# Side-chain replacements in a minibinder for a HutD family protein

The target is a HutD family protein from Acidaminococcus, possibly a single domain of it.

Target sequence: MDILKRSRSQAVTTRWSGGTTTEFYIDPPGSAYARRDFLIRISSATVDLEASDFTLLPDYNRIILPLRGGFTLTFPEDGNRQVTLGPLEQASFDGAWHTHSVGKAVDFNVMVRKGHTGTCEKVTGSRLLQPASRRFVYVPFLTDAQLKGAVLDGKPLEQDTLYVLPPEGSCGLTLPEGTPVLYIVVE

The starting minibinder, 63 residues long: MTLIDYFFLAFRAFKKSEEEGMKVLEDLVKDGKITRREAAEMLEILDKFFGLSDESLAYFEMR

Modelled complex:
């Protein structure tokens, strides 16, 4: 069973005008964020600006959450709804919205092309992960104590690392009590 | 100067090189002449003329 691992240091990191962006995963092969021809992108950005606007991505739905720090989002196209997010608290929004953000953070982003569904679930208990077209485990910033005994199909989990699971077969996820990971499924 | 004037200033720099064009846009944003969003929109247009790198196209965009 081939689970692919991509830590932050193994992923491609580029500068943007407000920090850096680390791209853990992009699909299909040969697609690019800048060209808007991808199906799925999983990334993390450092946000060194107190206030910033999200990129307009009209063909995508987005899920975002802070890994460190936090931010308040305003969605003008959704009645100026505001949400304030701390670590591992998520919001979903339409990539076409002029979403505004206040707060410095390290974030985690899942972008999925419209016509497909994407979910991101915070998982805190051991689970048998069922087959899905595309599925991922992301391990956030955690201490060694939190990771003691955390395994995926018998392999120790590492912090700040994306695991790409094969679409077929079940994968066993073992977590210490209260240790969170993110489980991402895209159909 | 107007937004269109800043666009043509950047356009002339991009004719010389992608590096020079990006520097003009970065300076315009730093000087408050255009916003990051405006710079990103200009790059979408400039890409059609010059075939810009993915790194340049994403530079002014968040996450």
């Amino acid at each position: 069973m081939d689970i692919l691992k991509r830590s932050r240091s193994q992923a491609v990191t580029t500068r943007w005008s407000g920090g850096t962006t680390t791209e853990f995963y992009i699909d299909p092969p040969g697609s690019a964020y800048a060209r808007r021809d991808f199906l799925i992108r999983i990334s993390s950005a450092t946000v060194d600006l107190e206030a910033s606007d999200f990129t307009l991505l009209p063909d995508y739905n987005r899920i975002i959450l802070p890994l460190r720090g936090g931010f308040t989002l305003t969605f003008p196209e959704d009645g100026n709804r505001q949400v304030t997010l701390g670590p591992l608290e998520q919001a979903s929004f339409d990539g076409a919205w002029h979403t505004h953000s206040v707060g410095k953070a390290v974030d985690f982003n899942v972008m999925v092309r419209k016509g497909h569904t994407g979910t991101c679930e915070k998982v805190t208990g051991s689970r048998l992960l069922q087959p899905a077209s595309r599925r991922f485990v992301y391990v956030p910033f955690l201490t060694d104590a939190q990771l003691k005994g955390a395994v995926l199909d018998g392999k120790p989990l590492e912090q700040d690392t994306l695991y790409v699971l094969p679409p077929e077969g079940s994968c066993g996820l073992t977590l210490p009590e209260g240790t969170p990971v993110l489980y991402i499924v895209v159909e | 100067m107007t937004l269109i004037d800043y666009f043509f200033l950047a356009f002339r720099a991009f004719k010389k090189s992608e590096e020079e064009g990006m520097k003009v846009l970065e300076d315009l944003v730093k000087d408050g002449k255009i916003t990051r969003r405006e710079a990103a929109e200009m790059l979408e247009i400039l890409d059609k003329f010059f075939g810009l790198s993915d790194e340049s196209l994403a530079y002014f965009e968040m996450r």

The target site includes a helical stretch (Y33, A34, R35), strand residues such as T21, A45, V47 and D107, and loop residues such as W16, S17, R36, F54 and T55. All structures and binding outcomes here are computed predictions, not measurements. Each candidate is built from the best design so far and compared with it.

## R36P

Q: What does proline do in place of the binder's R36, in helix 3?

A: Predicted affinity stays about the same, so arginine remains. Neither design can be placed reliably on the target, leaving no contacts to interpret.

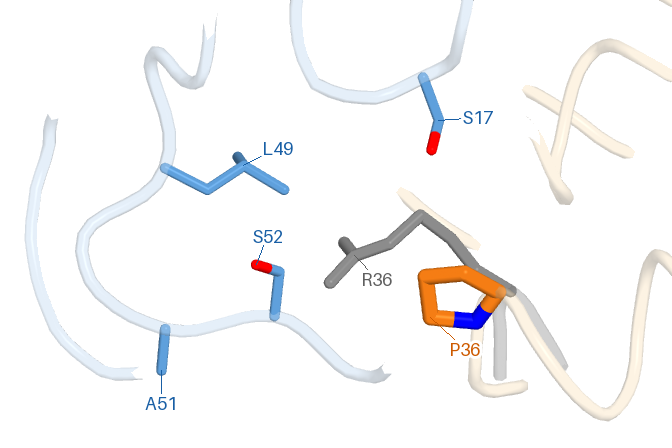
R36P with target S17, L49, A51 and S52, showing the old side chain in gray, the new in orange and target residues in blue. In every panel, a dashed line is a polar contact in that particular model; a bond that most other predictions lack is treated as absent in the text.

## M62V

Q: How does valine compare with methionine in the binder's C-terminal loop?

A: M62V is predicted to strengthen binding and is carried forward. The previously uncertain complex now has a defined arrangement, with V62 against target W16 and T21. A shorter, less flexible side chain may settle there more easily.

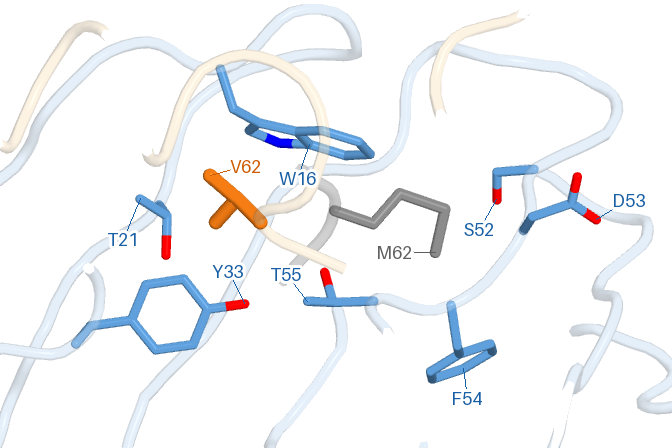
M62V amid target residues including W16, T21 and F54.

## R63P

Q: What follows when the binder's last residue becomes proline?

A: Predicted affinity increases, and R63P is kept. Arginine has extensive contacts, including a salt bridge to target D107. Proline gives up that bridge and rests against target W16, T21 and A45, while binder V62 shifts from target T21 to S52 and D53. The compact ring may seat the tail better.

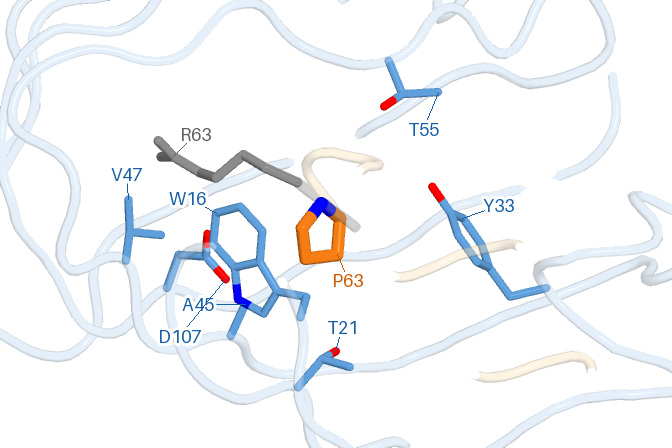
R63P with target residues including W16, T21, A45 and D107.

## A40S/E44Y

Q: How does a candidate with serine and tyrosine at these helix 3 positions fare?

A: It is expected to be a stronger binder, and both replacements stay. Position 40 makes no lasting target contact before or after. Y44, unlike the glutamate, touches target A34 and hydrogen-bonds to its backbone and to target R36. Since the replacements arrive together, neither can be credited alone.

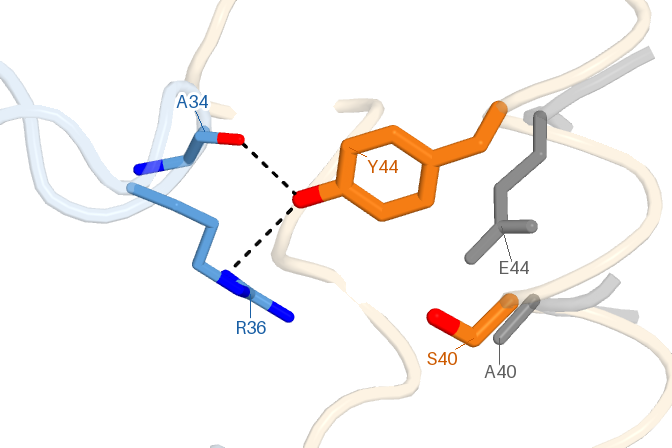
A40S/E44Y with target A34 and R36.

## D54M

Q: What happens when an aspartate in binder helix 4 becomes methionine?

A: The candidate is predicted to bind more weakly, so D54 stays. Aspartate lies against target A34 and forms a salt bridge with R35, whereas methionine only grazes this patch. Binder D47 also loses its bridge to target R35, suggesting that charge pairing holds this region together.

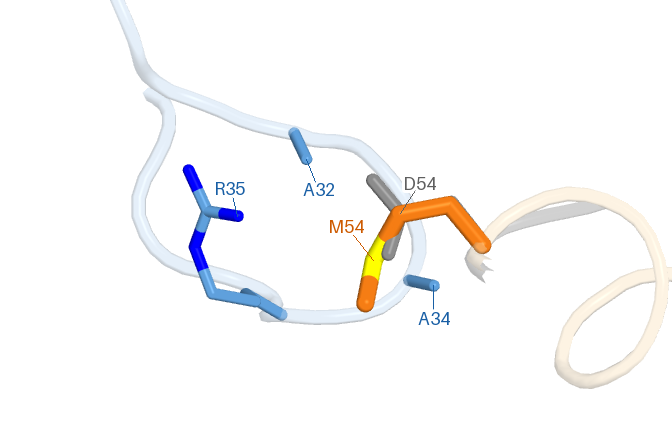
D54M beside target A32, A34 and R35.

## L57I

Q: Does exchanging leucine for its isomer in helix 4 matter?

A: Predicted binding is essentially unchanged, and leucine is retained. Both hydrophobic side chains touch target A34, although binder Y44 loses its packing there.

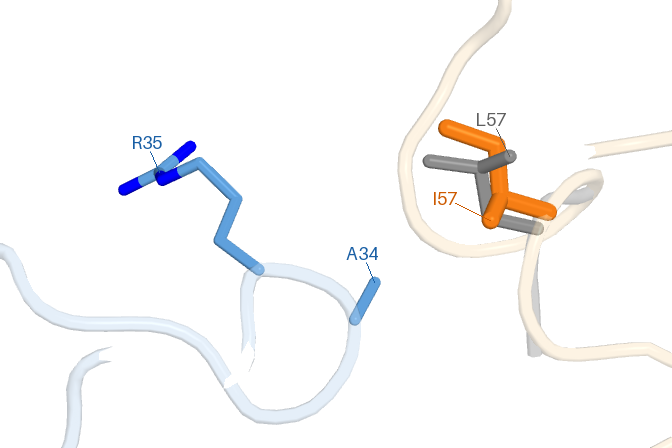
L57I near target A34 and R35.

## E61Q

Q: What is the effect of turning the binder's loop glutamate into a neutral amide?

A: E61Q is predicted to bind more tightly and becomes the best design so far. A hydrogen bond replaces the salt bridge to target R36. Glutamine keeps the hydrogen bond to target Y33 and the contact with T55, and adds packing against Y33. Charge appears unnecessary here.

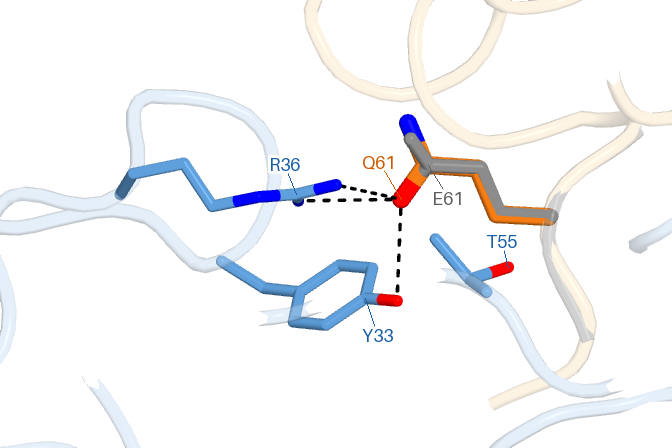
E61Q with target Y33, R36 and T55.

## P63L

Q: How does leucine serve at the binder's terminus?

A: Predicted affinity decreases sharply, and proline stays. Leucine still touches target T21 and A45 but exchanges W16 for Y33, while binder E55 loses target T14 and R15. Hydrophobicity alone seems insufficient, and proline's shape may matter.

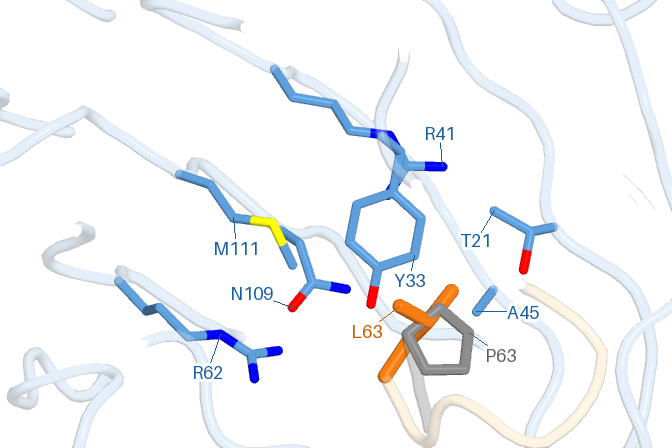
P63L among target residues including T21, Y33 and A45.

## Y59N

Q: What if the tyrosine in binder helix 4 becomes asparagine?

A: Y59N is predicted to weaken binding and is dropped. Tyrosine lies along target R15, W16 and S17, with backbone hydrogen bonds to S17. Asparagine holds no persistent contact, and new contacts from binder R37 apparently fail to compensate.

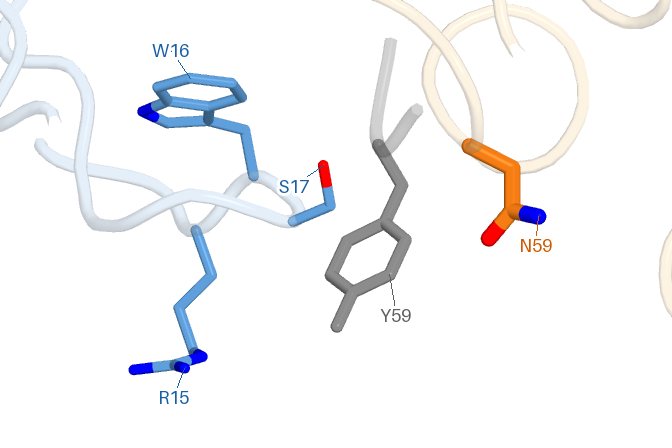
Y59N beside target R15, W16 and S17.

## R37K/Q61L

Q: What comes of pairing lysine in helix 3 with leucine in the terminal loop?

A: Predicted affinity holds roughly level, and neither replacement is adopted. Lysine loses arginine's hydrogen bond to the target F54 backbone. Leucine loses glutamine's hydrogen bonds to target Y33 and R36, but still touches Y33 and T55 and adds A34. Gains and losses may cancel.

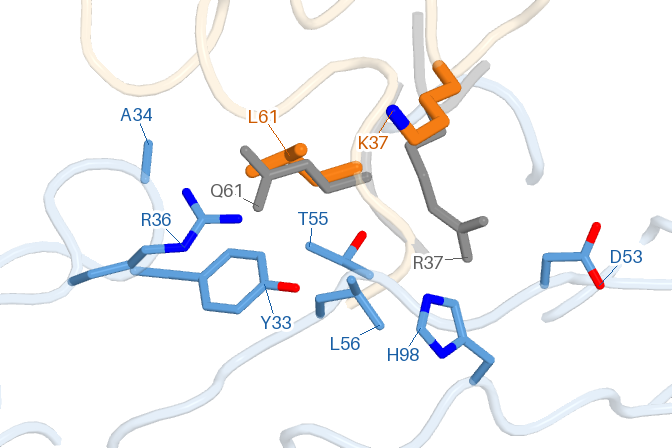
R37K/Q61L with target residues including Y33, A34, R36 and T55.

## L57Q

Q: How does polar glutamine fare at binder position 57?

A: This candidate is expected to be a much weaker binder and is set aside. Leucine sits against target A34 and R35, while glutamine only brushes A34. Binder Y44, D47 and L52 also lose bonds to that patch. With isoleucine tolerated, the position appears to need hydrophobic packing.

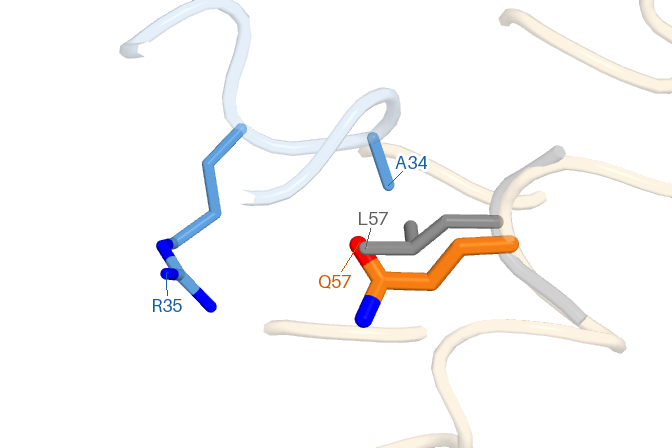
L57Q near target A34 and R35.

## P63N

Q: What does a small polar residue do in place of the terminal proline?

A: It is predicted to weaken binding greatly, so P63 remains. Asparagine hydrogen-bonds to target D107 and N109 and touches F54, but leaves W16, T21 and A45. Binder E55 and A58 lose contacts too. The new bonds seem a poor trade for proline's fit.

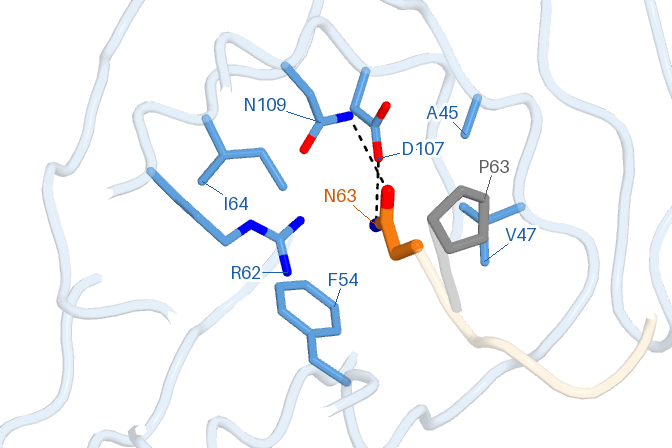
P63N with target residues including F54, D107 and N109.

## Y59S

Q: What happens with serine, which has a hydroxyl but no ring, at binder position 59?

A: By the model, the candidate is far less likely to bind, and it is discarded. Like asparagine, serine loses tyrosine's hold on target R15, W16 and S17, backbone bonds included. Side-chain bulk may help keep the two backbones aligned.

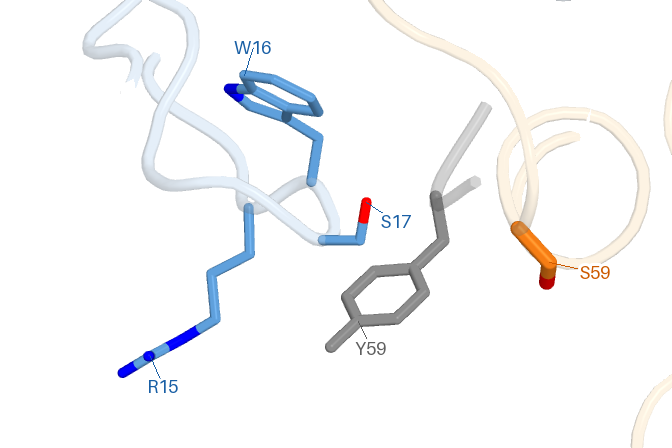
Y59S alongside target R15, W16 and S17.

## Y59I

Q: How does hydrophobic isoleucine do at the same position?

A: Predicted affinity decreases steeply, and tyrosine stays. Isoleucine preserves the backbone bonds and the contacts with target R15 and W16, but no longer packs against S17, and binder P63 loses target A45. These modest changes do not fully explain so large a drop.

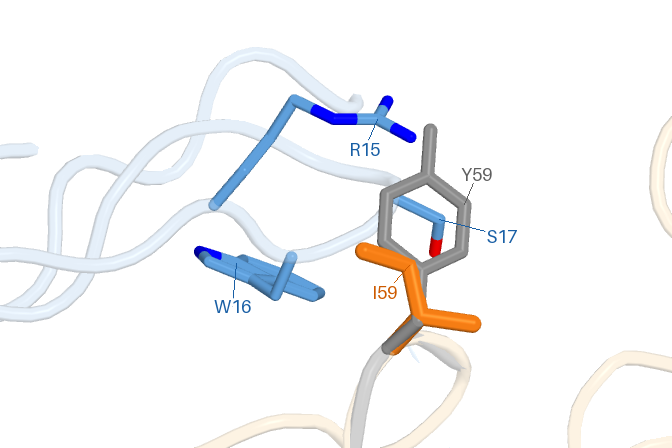
Y59I with target R15, W16 and S17.

## V62Y

Q: What results from enlarging the binder's loop valine to tyrosine?

A: V62Y is predicted to strengthen binding and is adopted. Tyrosine keeps valine's contacts with target W16, S52, F54 and T55, reaches V47 and I64, and hydrogen-bonds to D107. The tail's backbone also gains bonds to target Y33 and R41. A ring with a polar tip plausibly suits this largely hydrophobic patch with its nearby aspartate.

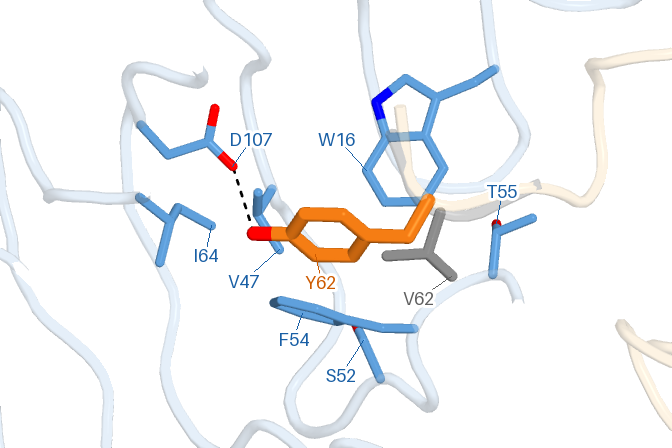
V62Y among target residues including W16, V47, F54, I64 and D107.

## Y59W

Q: How does the larger aromatic tryptophan compare with binder Y59?

A: The candidate is predicted to bind more weakly and is not kept. Tryptophan reproduces tyrosine's contacts with target R15, W16 and S17. However, binder E55 loses target T14 and R15, and binder R36 loses target L49, so the bigger ring may displace its neighbors.

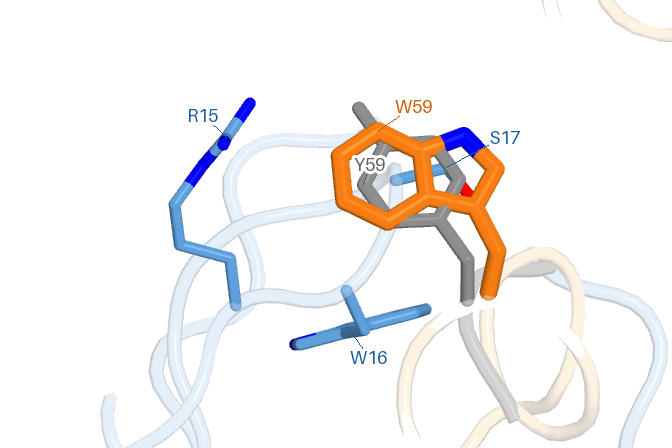
Y59W next to target R15, W16 and S17.

## Q61T

Q: What does the shorter threonine do at binder position 61?

A: Predicted affinity hardly moves, so glutamine stays. Threonine gives up target Y33 and R36 but touches and hydrogen-bonds to T55. Binder R37 gains contacts with target D53, H98 and T99, perhaps offsetting the loss.

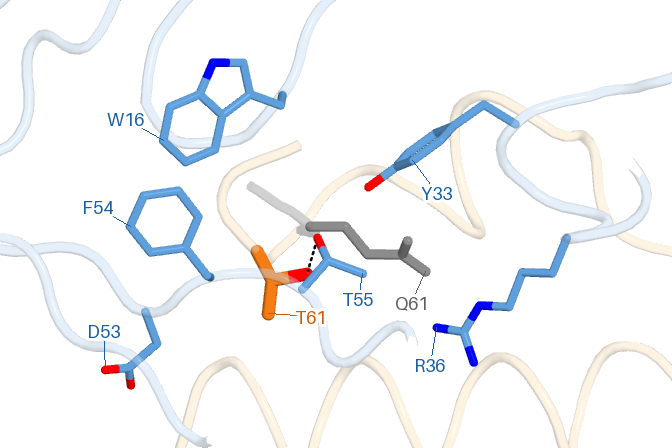
Q61T with target residues including Y33, R36 and T55.

## M62V/R63P/A40S/E44Y/E61Q/V62Y

Applied in order, the retained replacements give the best design overall, A40S/E44Y/E61Q/M62Y/R63P. It is predicted to bind far more tightly than the start, with a confidently modelled interface.

Final sequence: MTLIDYFFLAFRAFKKSEEEGMKVLEDLVKDGKITRREASEMLYILDKFFGLSDESLAYFQYP

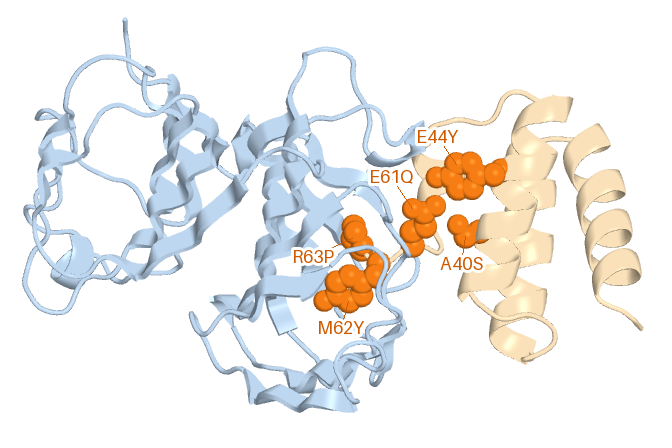
The final complex, with the target pale blue, the binder pale orange and side chains that differ from the start as orange spheres.

## What this target wants

The predictions favor a binder that engages the target mainly through helix 4 and the terminal loop. Around target W16, they favor tyrosine at binder position 59, a second tyrosine at 62 reaching target D107, and compact proline at 63. At target A34 and R35, they favor an acidic residue at binder position 54 and leucine or isoleucine at 57, with supporting contacts from binder Y44 and D47. Position 61 is more tolerant, with neutral glutamine preferred to glutamate and threonine doing about as well as glutamine.

The replacements to avoid, by these predictions, are methionine at 54, polar glutamine at 57, smaller side chains or bulkier tryptophan at 59, and arginine, leucine or asparagine at 63.